# Swaps at the Interface of a TorD-Family Chaperone Minibinder

The target is a molecular chaperone TorD family protein from Vibrio.

Target sequence: MLDHQKIAQSLNILAIFFRYAPDTENFQAVARYFESDWTSSWAVNIPEKYDLSALSDLARLPLDVWKRHFGIEYNLAVPPWGSVYTDPEEVLYGESTMRLQSELGALGIEFALSEKEPVDHIGLIFMVMANIALSGQLDYLSDFQEKHLTPWVNEYVCKLRDNVDSSAILAIIDLVEVTLRGVRLS

Starting minibinder, the first current lead: MSEREREREREREREREKAALKAMLSQYEDEDGGEDEDEDGGVRIKPNPSVKEAIKKYKEELKRLE

The two are predicted to dock like this:
Amino acid sequence: MLDHQKIAQSLNILAIFFRYAPDTENFQAVARYFESDWTSSWAVNIPEKYDLSALSDLARLPLDVWKRHFGIEYNLAVPPWGSVYTDPEEVLYGESTMRLQSELGALGIEFALSEKEPVDHIGLIFMVMANIALSGQLDYLSDFQEKHLTPWVNEYVCKLRDNVDSSAILAIIDLVEVTLRGVRLS
Amino acid sequence: MSEREREREREREREREKAALKAMLSQYEDEDGGEDEDEDGGVRIKPNPSVKEAIKKYKEELKRLE
Repeated sequence: MLDHQKIAQSLNILAIFFRYAPDTENFQAVARYFESDWTSSWAVNIPEKYDLSALSDLARLPLDVWKRHFGIEYNLAVPPWGSVYTDPEEVLYGESTMRLQSELGALGIEFALSEKEPVDHIGLIFMVMANIALSGQLDYLSDFQEKHLTPWVNEYVCKLRDNVDSSAILAIIDLVEVTLRGVRLS
Repeated sequence: MSEREREREREREREREKAALKAMLSQYEDEDGGEDEDEDGGVRIKPNPSVKEAIKKYKEELKRLE
């Protein structure tokens, strides 16, 4: 089993968390994944300082708790779109969003559905990164991450952590940090 | 380790494999070009040639597990 497949799987699992509500089959599949001995299949080692045991509670995450932070609403306290953090106007569809959209077009990556979300949504970025990893393009994955995620993800995670009371969501936030740090160093 | 504990471990491993395969497959359109949207309404990527073989193998493995 190649490491790029583990990277792709890990990023897809994170993408699903950010994009699908707890009452969906996709979310519940991710919840079942974290009820197992999942760390052996994860792309990166989990440092001992991280207590991620709350991930086993994801199946019971209340729908309203998830929607408060990740629902399809433009007035979220901590919006999960990159241009909010990187562009001067702090708005959706900023210049960074358009640069990402242009790069996706050049890569031939096509989304099947009409644009419900700007492409710089953290979950969509994880989907794109997983696709790059699955194709084996790990050098390009690193460049993509540094251009389109690294400039804003630490601010996003920090602010999100300050606004979340759910132990399960806090564990996801920690897992995002650990995963992105480990993928950068590989 | 008791036999019951070993059985639970094998079941957890199978469920983990299914969940990972479902997560991988949920990101992609079906190859037959159907207009079926994901049951949960998510955005999907049209598979390109570099990943099509991996997707086919994941679909076959998922069927084998269930």

Every structure and binding effect described here is computed from structure-based predictions; none has been measured.

## A20E and V51F

For the candidate carrying A20E and V51F, the interface with the target is predicted to bind far worse, so the current lead stays. In the lead, the binder's A20 sits on helix 1 against the target's Y33, while its V51, in a loop, rests against the target's L134 and S135. With both swaps in place, the model settles on no reliable pose, so there are no new contacts to read. E20 puts a negative charge where a small nonpolar side chain met an aromatic ring, which may be part of the trouble, but the pair cannot be separated.

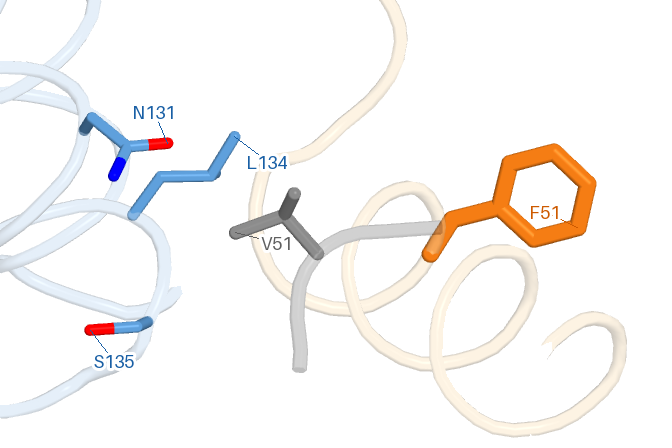
Close-up of V51F laid onto the earlier design's pose, with the old side chain in gray, the new one in orange and the target's N131, L134 and S135 in blue. Dashes in these pictures mark polar contacts in a single prediction; the text follows the consensus of the predictions, so the two can differ.

## R16F and Y28S

In our computational screen, the R16F and Y28S candidate is predicted to bind far more weakly than the current lead, which is kept. The binder's R16, on helix 1, lies along the target's Y33, S36 and W38 and hydrogen-bonds to the backbone of D37. The binder's Y28, in a loop, touches the target's N131 and L134 and hydrogen-bonds to N131. No dependable pose emerges for the double swap. S28 is much smaller than tyrosine and F16 cannot hydrogen-bond through its side chain, so either loss could plausibly contribute.

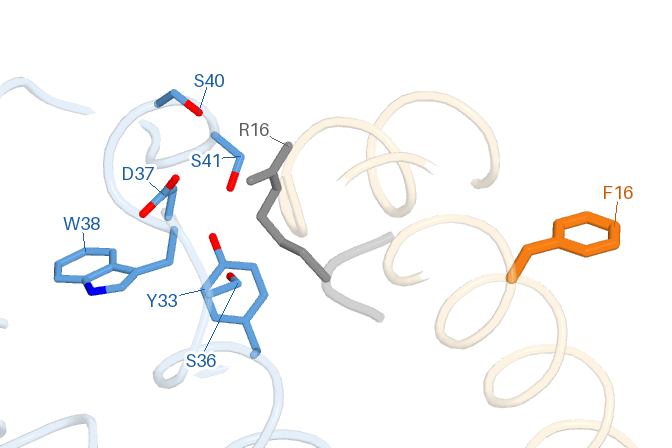
Close-up of R16F laid onto the earlier design's pose, near the target's Y33, S36, D37 and W38.

## R16L and K46Y

The effect of R16L with K46Y on target engagement is predicted to be a large reduction relative to the current lead, which again stands. R16 has the helix 1 contacts just described. The binder's K46 is a loop residue whose backbone pairs with the backbone of the target's E110, with its side chain lying against that same residue. The model gives no trustworthy placement for this candidate. Both swaps remove a positive charge, and losing the one beside acidic E110 may hurt, though the test does not isolate it.

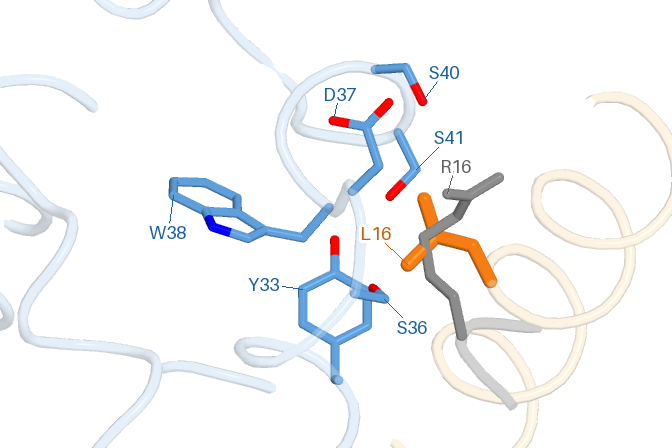
Close-up of R16L near the target's Y33, S36, D37 and W38.

## R12I and Y58W

For the R12I and Y58W candidate, the interface is predicted to bind about as well as before, and the current lead is retained. The binder's R12, on helix 1, only grazes the target's E35 and S36; I12 settles against S36. On helix 2, Y58 lies on the target's L134, and W58 does the same. Elsewhere, the binder's A19 and A23 pick up contacts with the target's A29, N12 and I13, while Q27, D40 and A54 lose some. One large aromatic replacing another probably explains why the L134 contact survives.

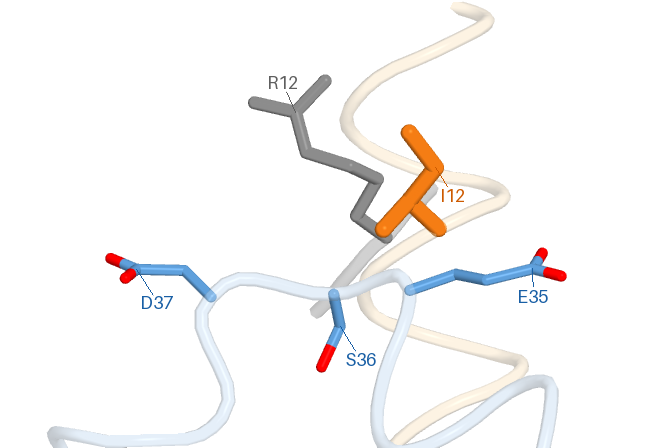
Close-up of R12I near the target's E35, S36 and D37.

## S26N and D38V

In our computational screen, pairing S26N with D38V is predicted to leave binding about unchanged, so the current lead remains. The binder's S26, on helix 1, has only marginal contact with the target's I16, Y20 and N26. Its replacement, the binder's N26, hydrogen-bonds to the target's Y20 and N26. Meanwhile the loop residue D38 gives up its own hydrogen bonds to those same two target residues, and V38 merely skims A112. A plausible reading is that one polar partner takes over from the other.

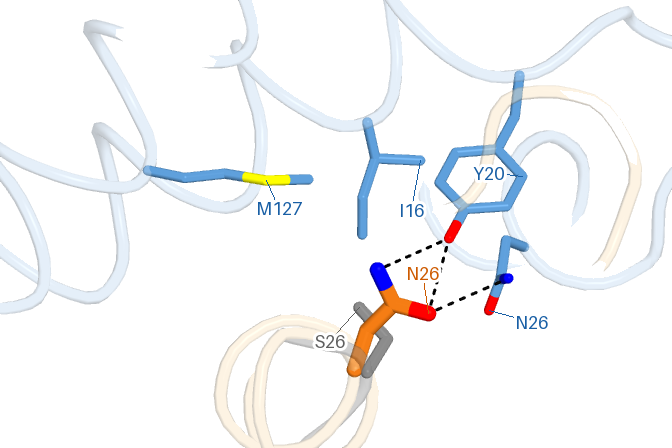
Close-up of S26N near the target's I16, Y20, N26 and M127.

## V43I

The effect of V43I on target engagement is predicted to be comparable to the current lead, which is not replaced. The binder's V43 is a loop residue nestled among the target's R19, F111, L113 and L124. I43 keeps F111 and L124, loses its listed packing with R19 and L113, and makes a backbone hydrogen bond to R19. Both side chains are nonpolar and similar in size, which fits the small effect.

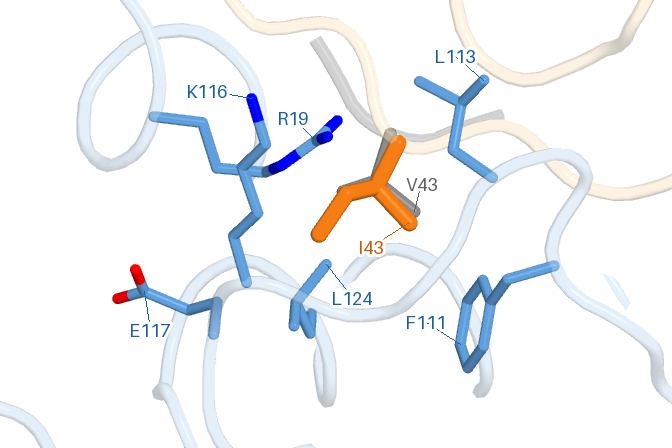
Close-up of V43I near the target's R19, F111, L113 and L124.

## A20L

For the A20L candidate, the interface is predicted to bind better, and this candidate becomes the current lead. A20 touches only the target's Y33; L20 reaches both Y33 and I13. The neighbors shift too: the binder's R16 leaves Y33 and the backbone of D37 for R32, A19 moves from Y33 to A29, and A23 gains the target's N26. The larger nonpolar side chain likely helps by covering more of the greasy surface. The prediction improves even though R16 loses its hydrogen bond, so that bond does not appear indispensable.

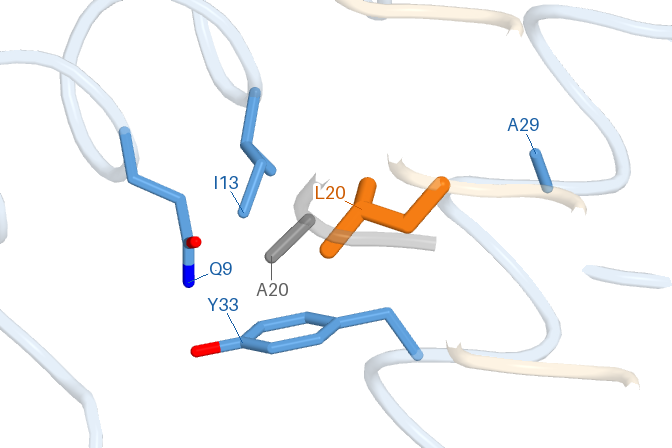
Close-up of A20L near the target's Q9, I13, A29 and Y33.

## R44L and I45M

In our computational screen, R44L together with I45M is predicted to strengthen binding by a large margin, and the pair is carried forward in the new current lead. Both are loop positions. The binder's residue 44 pairs backbone to backbone with the target's A112 before and after, so that link does not depend on the side chain. I45 lies against the target's F111, M127 and N131; M45 keeps all three and adds I109. Around them, L20 gains Q9, Q27 gains a hydrogen bond to N12, and Y28 gains M127, while A54 loses L134. The longer nonpolar methionine may account for the I109 contact, but how much each swap contributes is unknown.

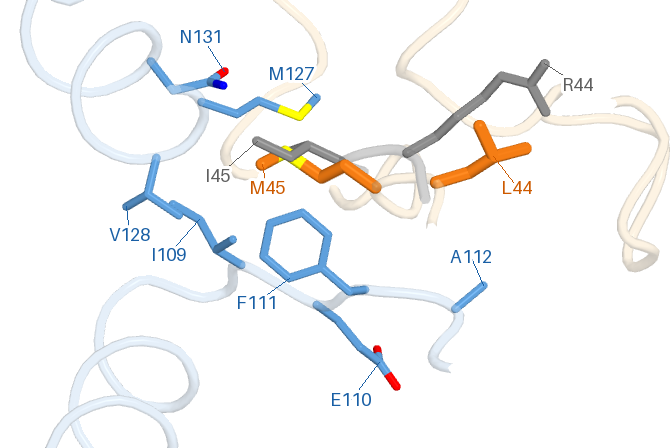
Close-up of R44L and I45M near the target's I109, F111, A112, M127 and N131.

## A19L and I55L

The effect of A19L with I55L on target engagement is predicted to be a reduction relative to the current lead, which stays. The binder's A19, on helix 1, sits against the target's A29, and L19 adds R32. Residue 55, on helix 2, has no steady target contact in either form. In the loop, N48 loses its hydrogen bond to the target's E110, and S50 loses its contacts with G108. Those losses fit the weaker prediction, but the contacts do not show why these swaps would cause them.

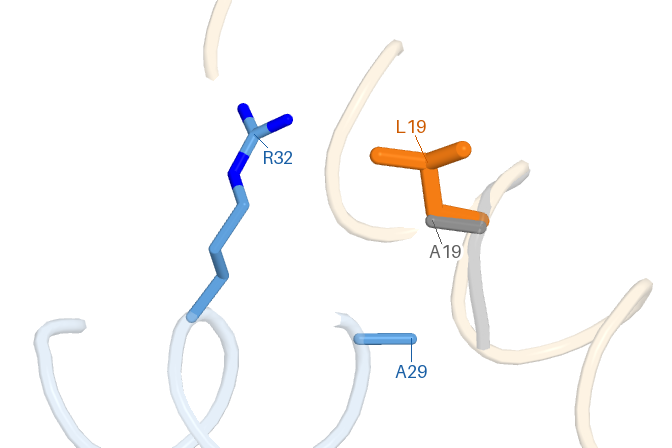
Close-up of A19L near the target's A29 and R32.

## L20R and D36N

For the L20R and D36N candidate, the interface is predicted to bind far worse, leaving the current lead in place. L20 covers the target's Q9, I13 and Y33. R20 hydrogen-bonds to Q9 and S41 and still touches Y33, but loses I13. The binder's D36, in a loop, goes from grazing A112 to no steady contact. Q27 also loses its hydrogen bond to N12, and A23 its contact with the target's N26. A charged side chain is probably a poor substitute for leucine beside nonpolar I13, even with new hydrogen bonds, though D36N came along with it.

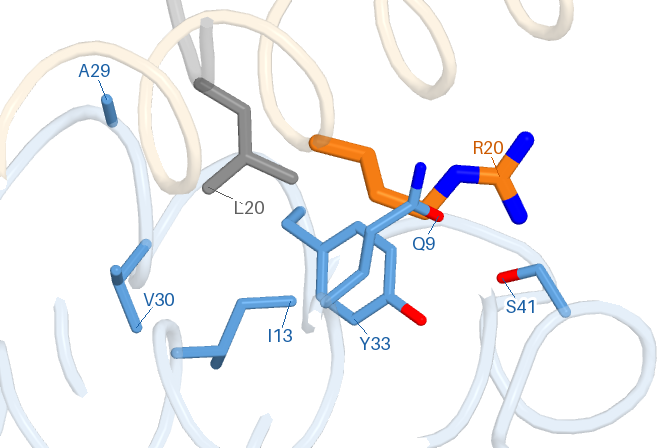
Close-up of L20R near the target's Q9, I13, Y33 and S41.

## E29V and N48T

In our computational screen, the E29V and N48T candidate is predicted to bind about the same, and the current lead is unchanged. Residue 29, a loop position, just brushes the target's A112 either way. The binder's N48, also in a loop, hydrogen-bonds to the backbone of G108 and to E110; T48 keeps the first bond and merely rests against E110. S50 loses a hydrogen bond to the backbone of G108, while the binder's E37 gains a salt bridge with the target's K116. Threonine is still polar, which may be why the swap is tolerated.

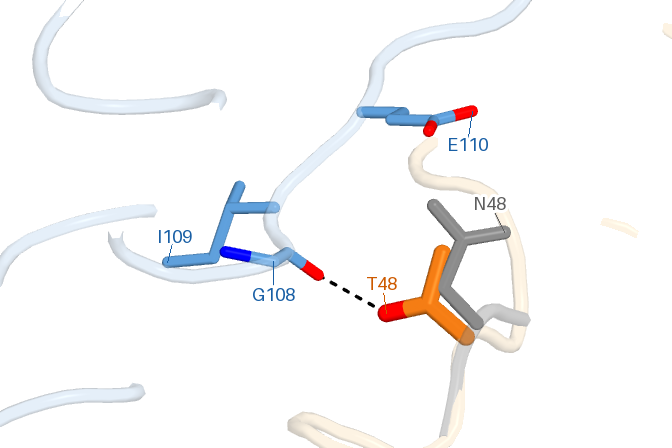
Close-up of N48T near the target's G108, I109 and E110.

## A23K and S50D

The effect of A23K with S50D on target engagement is predicted to be a large reduction relative to the current lead, which is kept. The binder's A23, on helix 1, fits against the target's N26. S50, in a loop, touches G108 and hydrogen-bonds to its backbone. The double swap yields no pose worth interpreting. Each swap introduces a charge, and lysine is also far bulkier than alanine, so both are plausible culprits.

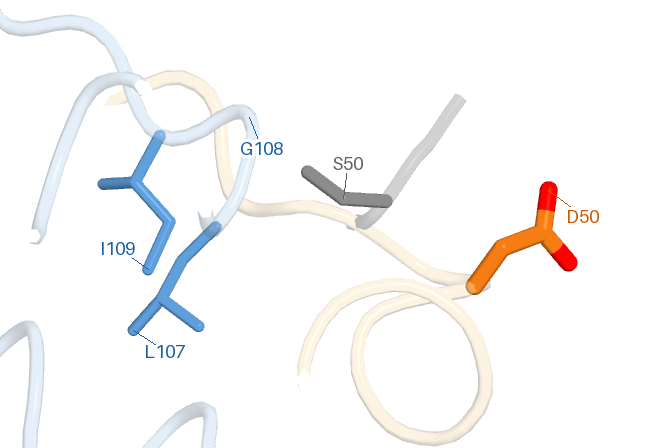
Close-up of S50D near the target's L107, G108 and I109.

## L20I and L44F

For the L20I and L44F candidate, the interface is predicted to bind worse, and the current lead holds. I20 keeps the target's I13 and Y33, adds A29 and V30, and loses Q9. F44 retains the backbone pairing with A112. Direct contacts at the swapped sites therefore do not explain the drop. Farther away, the binder's Y28 loses both M127 and its hydrogen bond to N131, which may matter more.

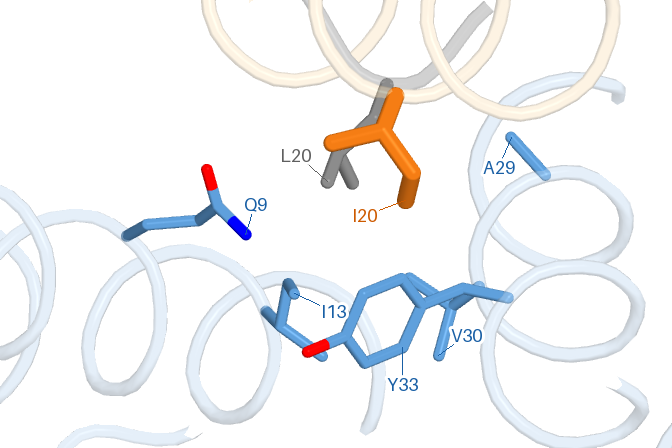
Close-up of L20I near the target's Q9, I13, A29, V30 and Y33.

## K46R and Y58T

In our computational screen, K46R with Y58T is predicted to weaken binding greatly, so the current lead persists. K46 now touches the target's E110, F111 and A112 and forms a salt bridge with E110. R46 keeps the backbone pairing and the packing but not the salt bridge. Y58, which hydrogen-bonds to N12 and covers L134, becomes a T58 with no steady contact. Threonine is much smaller than tyrosine, which likely explains that gap, but the two swaps' shares cannot be told apart.

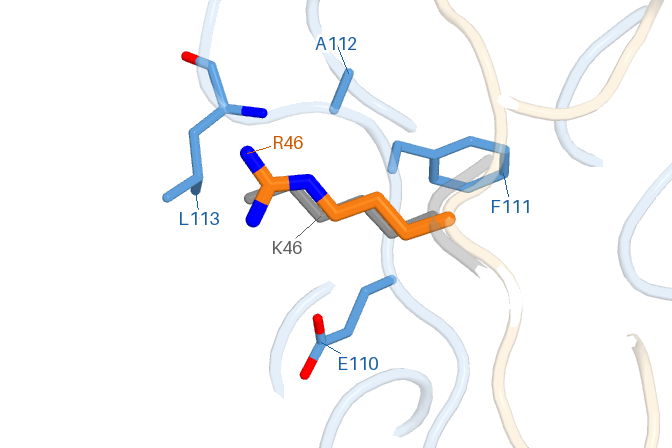
Close-up of K46R near the target's E110, F111, A112 and L113.

## A23T and S26E

The effect of A23T with S26E on target engagement is predicted to be a large reduction relative to the current lead, which stays. T23 keeps the target's N26 and adds I16, and E26 preserves the hydrogen bond that S26 makes to the same N26. The swapped residues' own contacts thus offer no explanation. Nearby, Q27 loses its hydrogen bond to R19, and Y28 loses M127 and its hydrogen bond to N131; these losses may be part of the cost.

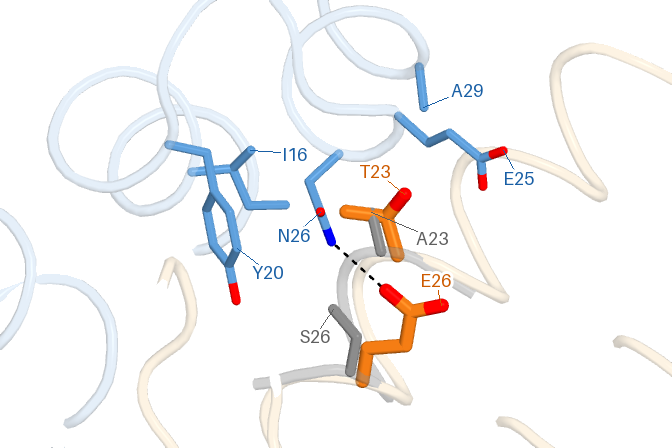
Close-up of A23T and S26E near the target's I16, Y20, E25, N26 and A29.

## L20R and V43S

For the L20R and V43S candidate, the interface is predicted to bind far worse, and the current lead is retained. R20 again loses I13 while hydrogen-bonding to Q9. S43 keeps its backbone hydrogen bond to R19 and its contact with F111, and gains a hydrogen bond to E115, but gives up L113, E117 and L124. The whole pose shifts as well. Both swaps replace a nonpolar side chain with a polar one against partly greasy surface, a likely but unseparated cause.

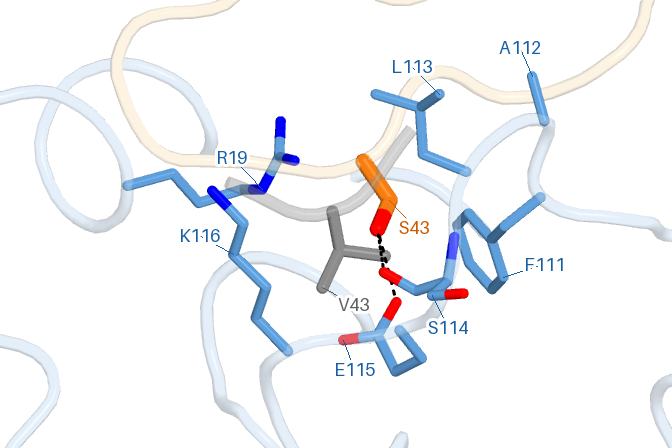
Close-up of V43S near the target's R19, F111, L113 and E115.

## Q27L

In our computational screen, Q27L is predicted to weaken binding, so the current lead stays. The binder's Q27, on helix 1, hydrogen-bonds to the target's N12 and R19 while resting against I16 and M127. L27 keeps those two nonpolar contacts and adds N12 and Y20 to its packing, but makes no hydrogen bonds. Since this swap stands alone, the loss can be assigned to it, and the missing polar contacts are the likeliest reason.

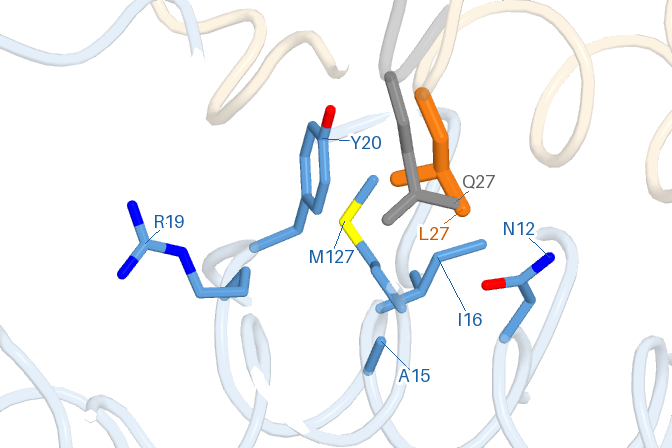
Close-up of Q27L near the target's N12, I16, R19, Y20 and M127.

## The overall best and what the target wants

The overall best carries A20L, R44L and I45M, and is predicted to bind far better than the starting design.

Final sequence: MSEREREREREREREREKALLKAMLSQYEDEDGGEDEDEDGGVLMKPNPSVKEAIKKYKEELKRLE

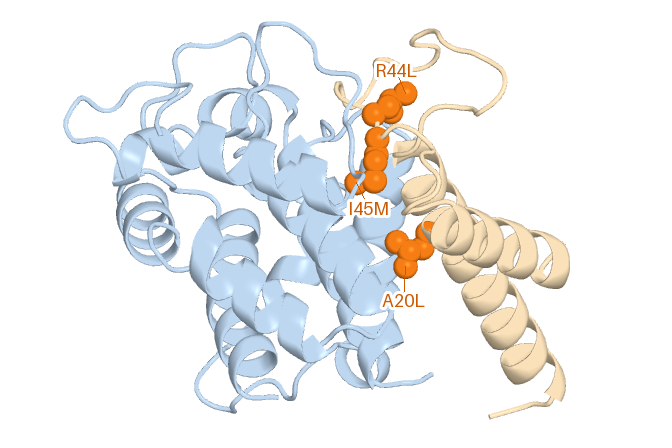
The whole final complex, with the target in pale blue, the binder in pale orange and the side chains that differ from the start shown as orange spheres.

The predictions favor a nonpolar side chain at binder position 20, facing the target's I13 and Y33. Leucine improves on alanine by itself; glutamate and arginine appear only in much weaker pairs, and isoleucine in a weaker one. Position 43 accepts valine or isoleucine beside F111 and L124, while serine falls in a failing pair. Methionine at 45 suits the patch formed by I109, F111 and M127, though its benefit is tied to L44.

Polar groups still have their place. Q27 is the clearest case, bonding to N12 and R19 where leucine cannot. K46 faces acidic E110, and neither tyrosine nor arginine appears there in a successful pair. Position 48 tolerates asparagine or threonine near G108.

At position 58, a large aromatic over L134 looks favorable, and threonine looks risky. Small residues seem safest at 19 and 23, although every larger alternative was tried alongside another swap. R16 and Y28 are also best left alone, with the same reservation. The edge of the interface, at positions 12 and 29, appears forgiving.

Above all, the predictions advise against placing charge on the greasy surface, and against counting contacts as if each were worth the same: several candidates gain new ones and are still predicted to bind worse.